# Substitutions in a nanobody against a mycobacterial immunity protein

The target is immunity protein 51 of a polymorphic toxin system from Mycobacteriaceae, possibly a single domain of it. The binder is a 113-residue nanobody, numbered sequentially rather than by an antibody scheme. All structures and changes in binding here are computed, not measured.

Target sequence: MDPFFLDDEDPASVALLLSTGDLTVDAAVEAHGHTPNGDFWTGVAEYLISNYRPDLSDVFEFDPEAGTFAAYGNRDQLLALADLMRPAVTDSDAIGALISTATAAGHEFDD

Starting design: DVQLQASGGGSVQAGGSLRLSCVASQNPAGISITGWYRQVPGSQRERVALIFSRRIKLAGSVEGRFTISRDNAKNSIYLQMNNLKPEDSAVYYCRAFYRKIYWGQGTQVTVSS

Backbone model:
Amino acid sequence: MDPFFLDDEDPASVALLLSTGDLTVDAAVEAHGHTPNGDFWTGVAEYLISNYRPDLSDVFEFDPEAGTFAAYGNRDQLLALADLMRPAVTDSDAIGALISTATAAGHEFDD
Amino acid sequence: DVQLQASGGGSVQAGGSLRLSCVASQNPAGISITGWYRQVPGSQRERVALIFSRRIKLAGSVEGRFTISRDNAKNSIYLQMNNLKPEDSAVYYCRAFYRKIYWGQGTQVTVSS
Repeated sequence: MDPFFLDDEDPASVALLLSTGDLTVDAAVEAHGHTPNGDFWTGVAEYLISNYRPDLSDVFEFDPEAGTFAAYGNRDQLLALADLMRPAVTDSDAIGALISTATAAGHEFDD
Repeated sequence: DVQLQASGGGSVQAGGSLRLSCVASQNPAGISITGWYRQVPGSQRERVALIFSRRIKLAGSVEGRFTISRDNAKNSIYLQMNNLKPEDSAVYYCRAFYRKIYWGQGTQVTVSS
């Protein structure tokens, strides 16, 4: 699951969590003019879903904190979301390119 | 490593009140202190209260009697326990998330009839 955590303690409320604010990619996020907080990564999730996995539109409830990305939904769909996001979360070049492309397409990050 | 400091337990008669506090002794960026759990000897640990982002959930057995809150300036959470009953007697643990789940050492609550 690295760097994500699947919190399935409550099977009626399964969550995909990511601790933000001390990831190795944070410097790249900041260099592109954004704050690498839970709201930023929610924007990344929404962009990736709309562009690569539109079948996952509207299946999650996002409820981030400043220091935590959080998505609630079906376990298997949350695992698919983690796989979709992992390159952006772990690769400074990938997140930099994503921000540039998403911004050019008019996507707004709420960070 | 994250270390959680739970405090505010004690002994009280039924109908009384206690206020529990939980704070991290180190406070890395991204830590989220997410709730209170309780355990009696021989039983599974049970969730009493959850607070995360905009989500607050209370166990049905404590609804209307307990209130969970957060102090963002201190990055701490509290559990106000009113109208305590003997069945509320337990060790209370706070829980946090930072890359994984962390548990506090617990604070004993004892309610005598």

The starting design sits across target strands bordered by acidic loops. In CDR3, Phe97 rests on target Phe5, Leu17, Ser19 and Thr68, Tyr98 and Arg99 hold target Asp22, and Arg95 pairs with target Asp7 and Glu9. CDR2 lies along the target loop from Glu61 to Glu65, while framework Tyr37, Arg47 and Arg70 reach target Glu9, Asp10 and Glu65, respectively.

Each step makes substitutions in the template, the best binder so far, and is compared with it.

## Step 1: F52H/R95H/Y98N

With F52H/R95H/Y98N, predicted binding worsens sharply. No reliable pose emerges. The binder gives up Phe52, which lies against target Glu65, Thr68 and Ala70, along with Arg95 and Tyr98. Histidine is shorter than arginine and mostly neutral, so it is probably a poor partner for target Asp7 and Glu9.

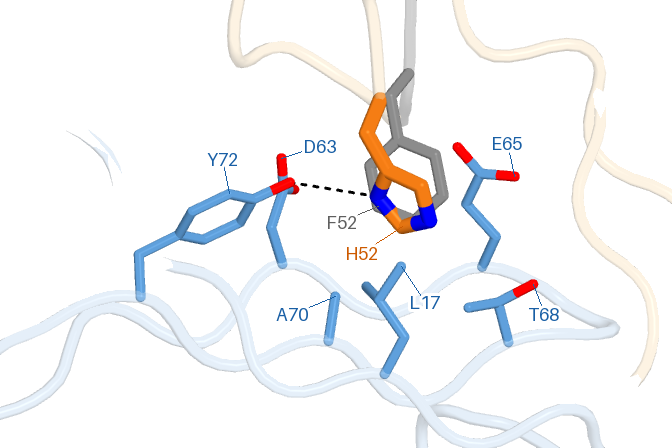
F52H near target Glu65, Thr68 and Ala70, with the old side chain gray, the new one orange and target residues blue. In every panel, a dashed line is a polar contact in that particular model; the text follows the consensus of the predictions, so the two can differ.

## Step 2: S53D/Y98R

The S53D/Y98R variant is predicted to bind far worse. The complex has no dependable geometry. Binder Ser53 hydrogen-bonds to target Asp63 and the surrounding backbone, where an aspartate would plausibly be repelled. Replacing binder Tyr98 also removes a ring from target Ser19 and Asp22.

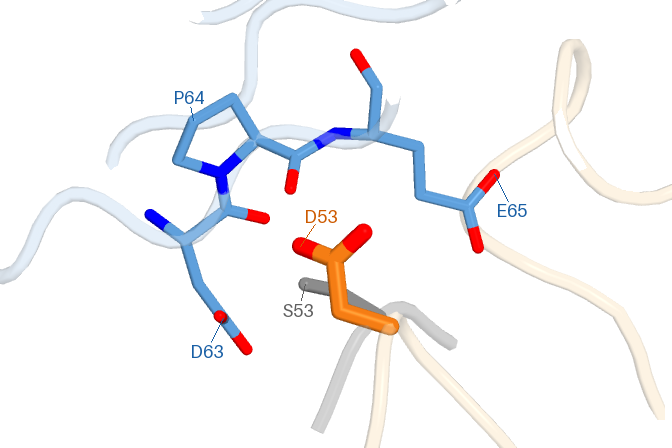
S53D, laid onto the template's pose, with target Asp63, Pro64 and Glu65.

## Step 3: G30L/S53N

Assuming the binder acquires G30L/S53N, the modelled complex is about as stable as before. In CDR1, Leu30 only grazes target Asp22. Binder Asn53 keeps a hydrogen bond to the backbone of target Asp63 and still lies against Glu65, suggesting that a small neutral amide fits here. The template stays.

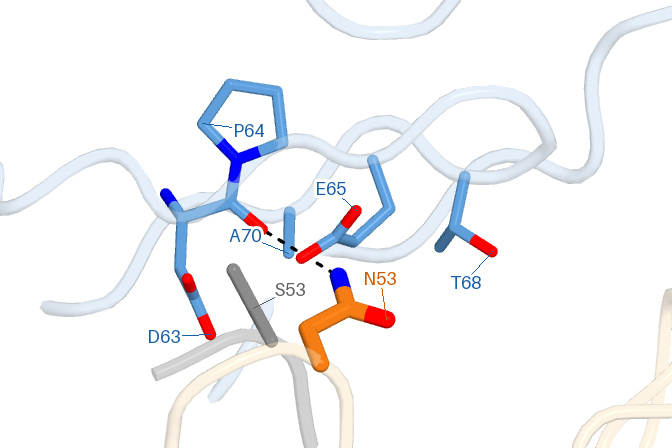
S53N beside target Asp63, Pro64 and Glu65.

## Step 4: S53R/R99N/I101W

Against the template, S53R/R99N/I101W loses heavily on predicted affinity. Its placement is too uncertain to read contacts. Arginine may crowd the target loop that binder Ser53 fits, Asn99 has no charge to offer target Asp22, and tryptophan is much bulkier than the Ile101 resting on target Phe5.

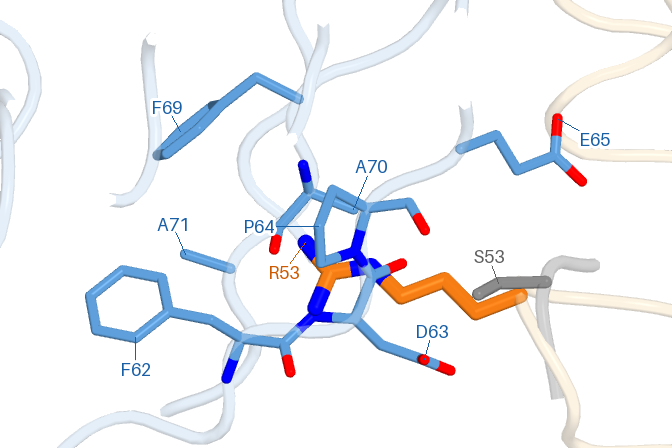
S53R, laid onto the template's pose, with target Asp63, Pro64, Glu65 and Ala70.

## Step 5: S32Y/S53R

If we introduce S32Y/S53R, we see much looser predicted binding. Binder Tyr32 trades serine's hydrogen bond to target Glu65 for bonds to Asp63 and Tyr72. Arg53 reaches target Asp39, but the binder's Tyr37 leaves target Glu9. The added bulk may disturb the fit more than the new contacts repay.

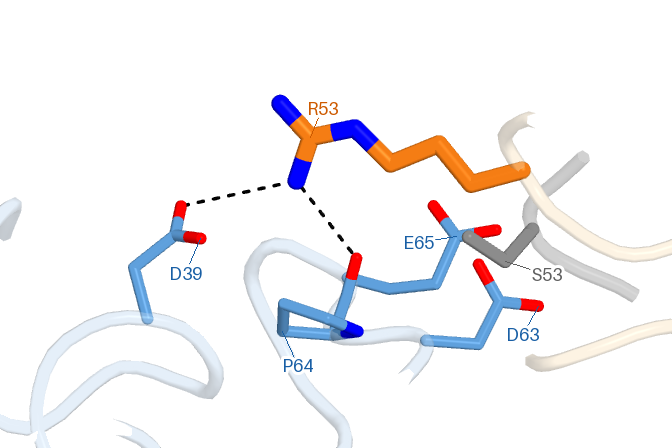
S53R with target Asp39, Asp63, Pro64 and Glu65.

## Step 6: R55N/K57R/Y98T

For R55N/K57R/Y98T, computed binding falls steeply. The binder shifts, and its Arg57, formerly a peripheral lysine, engages target Asp7 and Ser13. Asn55 offers hydrogen bonds to target Asp63 and Tyr72 in place of salt bridges to Glu61 and Asp63, and Thr98 loses tyrosine's hold on target Asp22. These losses seem to outweigh the gain.

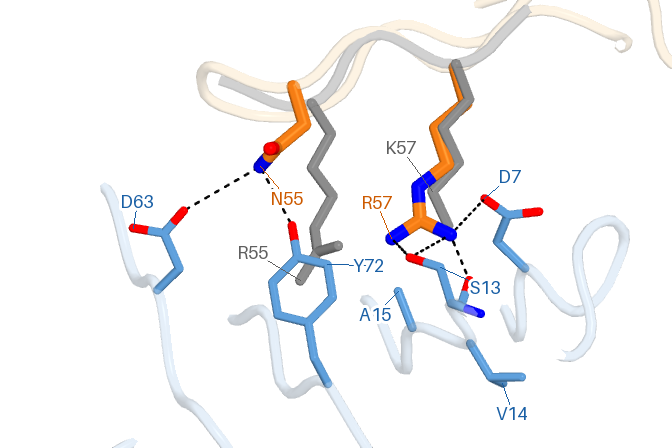
K57R and R55N, with the old binder laid onto the new pose, near target Asp7, Ser13, Asp63 and Tyr72.

## Step 7: Y98H/R99Q

The Y98H/R99Q variant is expected to bind much more weakly. Binder His98 scarcely reaches target Ser19 and Asp22. Gln99 keeps the backbone bond to target Ser19, but reduces the Asp22 salt bridge to a hydrogen bond. That carboxylate appears to favor tyrosine and a positive charge.

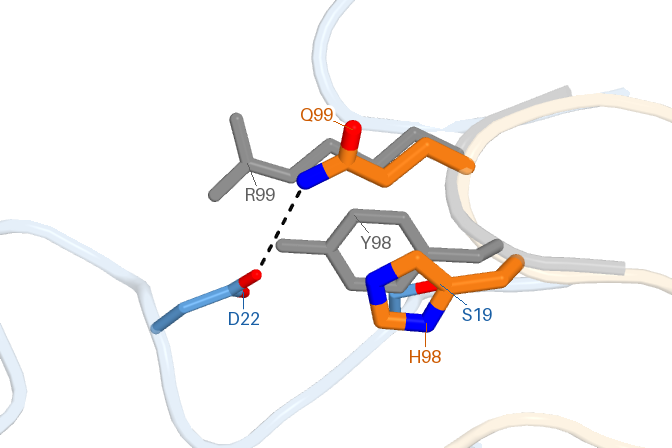
R99Q and Y98H facing target Ser19 and Asp22.

## Step 8: F97Y/Y98M

Once the binder carries F97Y/Y98M, the predicted complex is far less stable. Binder Tyr97 stays on target Phe5, Leu17 and Thr68 and adds hydrogen bonding to Ser19, while Met98 loses target Asp22. That loss may be the cause, though a hydroxyl could also be costly in this largely nonpolar patch.

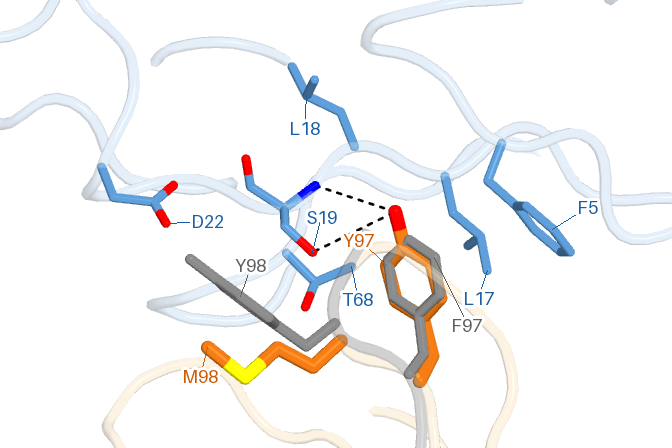
F97Y and Y98M with target Phe5, Leu17, Ser19, Asp22 and Thr68.

## Step 9: F52K/K57S

Against the template, F52K/K57S loses on predicted affinity. Binder Lys52 leans on target Tyr72, abandoning phenylalanine's contacts without finding a salt bridge, and Ser57 remains marginal. Binder Ser53 loses hydrogen bonds to the backbone of target Asp63 and Pro64, which may explain the decline.

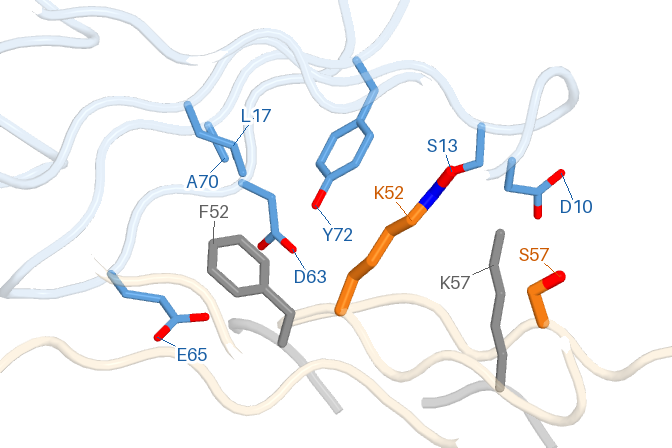
F52K and K57S near target Asp10, Glu65, Ala70 and Tyr72.

## Step 10: S53H/F97L

Introducing S53H/F97L gives much looser predicted binding. The binder finds no convincing pose. Histidine may be too large for serine's place beside target Asp63, and leucine may cover target Phe5 and Leu17 less well than an aromatic ring.

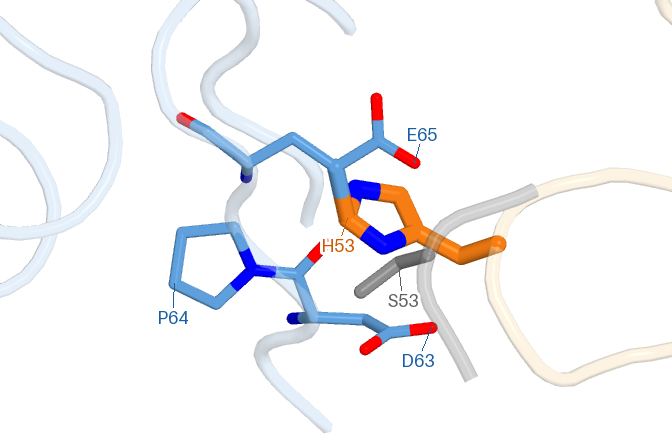
S53H beside target Asp63, Pro64 and Glu65.

## Step 11: S32A/F52G

With S32A/F52G, predicted binding worsens. Binder Ala32 lacks the hydroxyl that bonds to target Glu65, and Gly52 gives up the ring's packing. The backbones of binder Ser53 and Arg55 now bond to target Asp63, apparently without making up the loss.

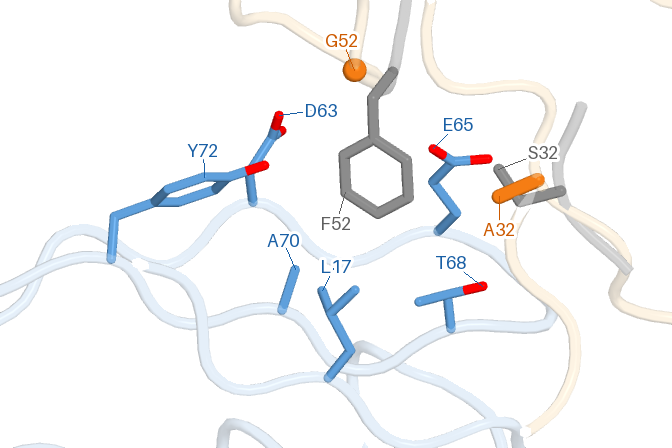
F52G and S32A near target Asp63, Glu65, Thr68 and Ala70.

## Step 12: G30K/R99M

The G30K/R99M variant is predicted to bind far worse. Binder Met99 keeps only the backbone bond to target Ser19, and Lys30 takes over the salt bridge to target Asp22. A charge supplied from CDR1 seems not to replace arginine in CDR3.

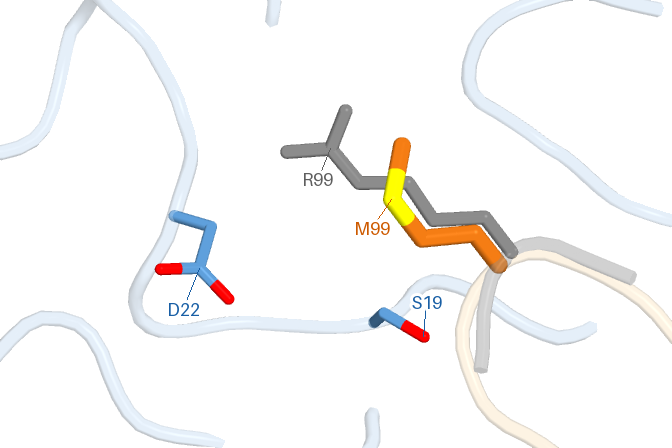
R99M with target Ser19 and Asp22.

## Step 13: F52G/R99K

Assuming the binder acquires F52G/R99K, the modelled complex is less stable. Binder Lys99 preserves the salt bridge to target Asp22 but drops the bond to its backbone. With Gly52, the ring's packing again disappears and the CDR2 backbone bonds to target Asp63. Either substitution could carry the cost.

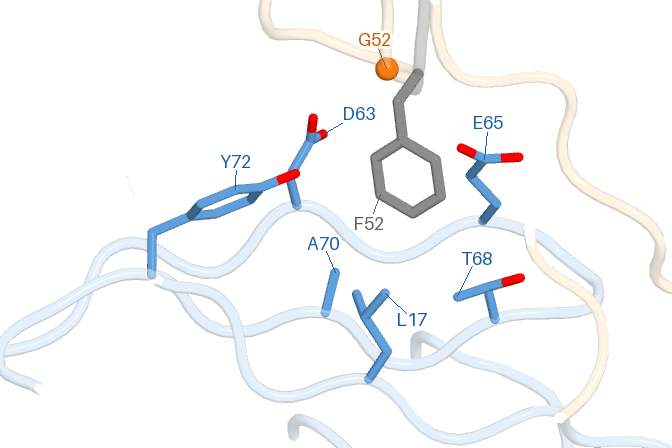
F52G near target Asp63, Glu65, Thr68 and Ala70.

## Step 14: F52G/S53N/R54K

Against the template, F52G/S53N/R54K wins on predicted affinity. Binder Lys54 lacks arginine's salt bridge to target Asp63, but the backbones of Asn53, Lys54 and Arg55 all bond to that aspartate, and Arg55 gains packing on target Glu61 and Asp63. Removing the ring may let CDR2 settle around the carboxylate. Neither F52G nor S53N brings a gain in earlier pairings, so credit goes to the combination, which becomes the template.

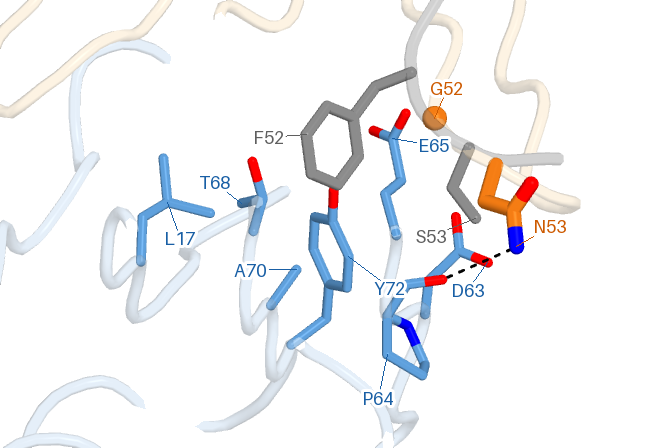
S53N and F52G with target Asp63, Pro64 and Glu65.

## Step 15: G52A/K54Y

If we introduce G52A/K54Y, predicted binding is much looser. Binder Ala52, like glycine, hardly meets the target. Tyr54 keeps the backbone bond to target Asp63 and adds packing, while binder Arg55 loses its packing on target Glu61. These contacts hardly explain so large a drop. Lost positive charge or a stiffer turn may contribute.

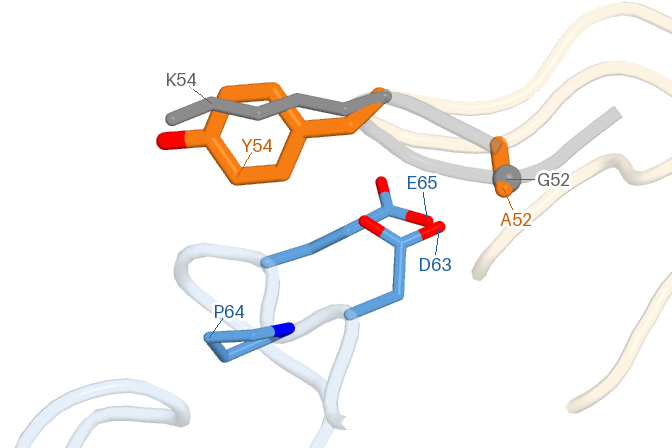
K54Y and G52A beside target Asp63, Pro64 and Glu65.

## Step 16: G30L/K57E

With G30L/K57E, predicted binding improves. Binder Glu57 hydrogen-bonds to target Ser13, where lysine has no lasting contact, and Leu30 merely brushes target Thr20 and Asp22. Binder Arg55 loses its own bond to target Ser13 and some packing, so the contacts explain the gain only partly. Both substitutions enter the template.

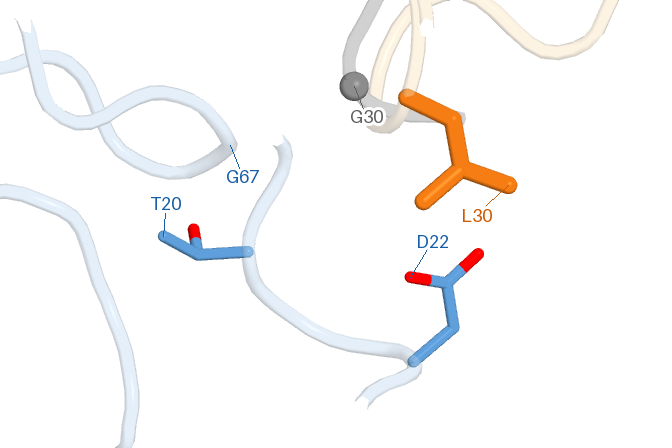
G30L near target Thr20, Asp22 and Gly67.

## Step 17: N53F/F97D/K100D

The N53F/F97D/K100D variant is expected to bind far worse. No trustworthy pose results. Phenylalanine replaces the binder's small polar Asn53 at the acidic loop, Asp97 would put charge against target Phe5, Leu17 and Leu18, and Asp100 adds negative charge near an acidic target. All three are plausible liabilities.

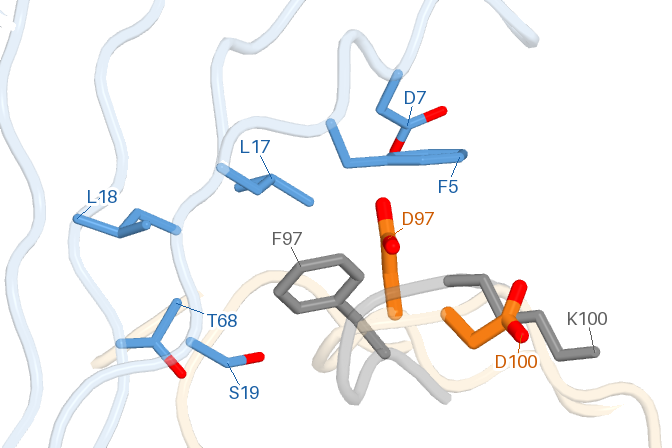
F97D and K100D, laid onto the template's pose, with target Phe5, Leu17, Leu18 and Ser19.

## Step 18: I33P/K100Q

Once the binder carries I33P/K100Q, the predicted complex is more stable. Binder Pro33 rests on target Leu17, which isoleucine does not steadily reach, and Gln100 stays clear of the target. Binder Ala29 and Ser32 now press against target Glu65, and Ala29 bonds backbone to backbone with target Gly67. Proline may shape CDR1 for this fit, though it is not tested alone. The pair joins the template.

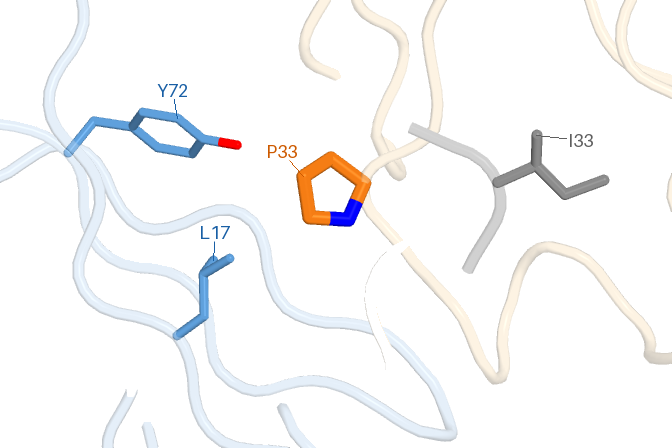
I33P, with the old binder laid onto the new pose, near target Leu17 and Tyr72.

## Step 19: A29K/S32T

Against the template, A29K/S32T loses on predicted affinity. Binder Thr32 keeps serine's contacts with target Glu65 and Thr68, but Lys29 loses alanine's hold on target Glu65 and Gly67. The salt bridges from binder Arg47 to target Asp7 and from Arg95 to target Glu9 also go. The longer side chain may unseat CDR1, and the template is kept.

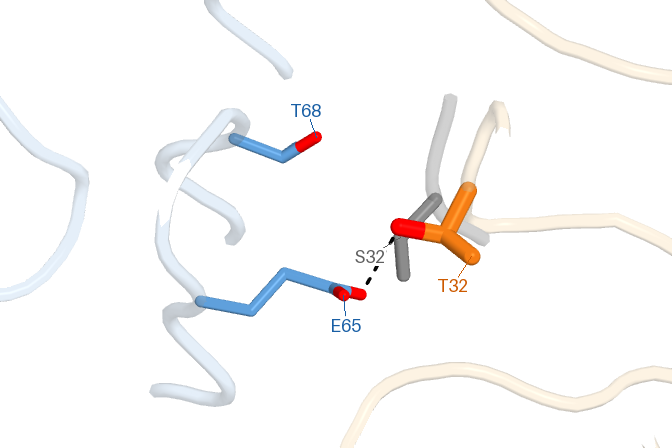
S32T with target Glu65 and Thr68.

## What the target favors

The best design comes from step 18. It carries G30L/I33P/F52G/S53N/R54K/K57E/K100Q and is predicted to bind far better than the starting design.

Final design: DVQLQASGGGSVQAGGSLRLSCVASQNPALISPTGWYRQVPGSQRERVALIGNKRIELAGSVEGRFTISRDNAKNSIYLQMNNLKPEDSAVYYCRAFYRQIYWGQGTQVTVSS

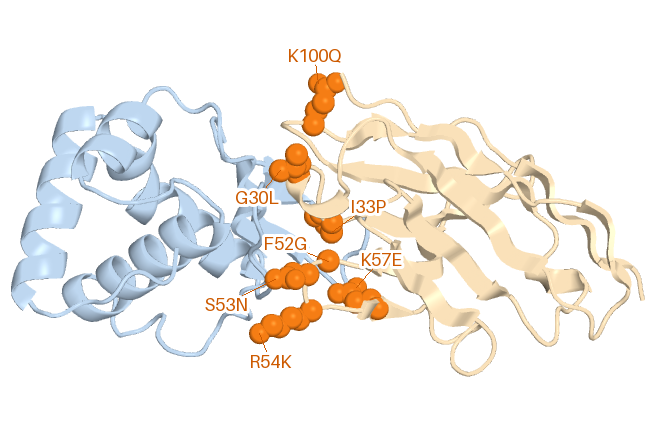
The whole final complex, with the target pale blue, the binder pale orange and side chains that differ from the start as orange spheres.

Most substitutions are tested in groups, so preferences at single positions are inferences. In CDR3, the predictions favor Phe97 on the target patch of Phe5, Leu17, Leu18 and Ser19, with Tyr98 and Arg99 holding target Asp22. Every variant that replaces one of these fares worse. Binder Arg95, Arg55 and Arg70 supply positive charge to target Asp7 and Glu9, Glu61, and Glu65, respectively.

Along the target's Asp63 to Gly67 loop, the predictions favor small side chains and close backbone contact. In CDR2, that means Gly52 together with Asn53 and Lys54. In CDR1, it means Ala29 and a hydroxyl at position 32, with Pro33 on target Leu17. Binder Glu57 shows that an acid can be accommodated beside target Ser13.

The predictions disfavor bulky or acidic residues at binder position 53, loss of the ring at 97, and weakening the hold on target Asp22. An extra salt bridge is no assurance of better predicted binding, even on so acidic a surface.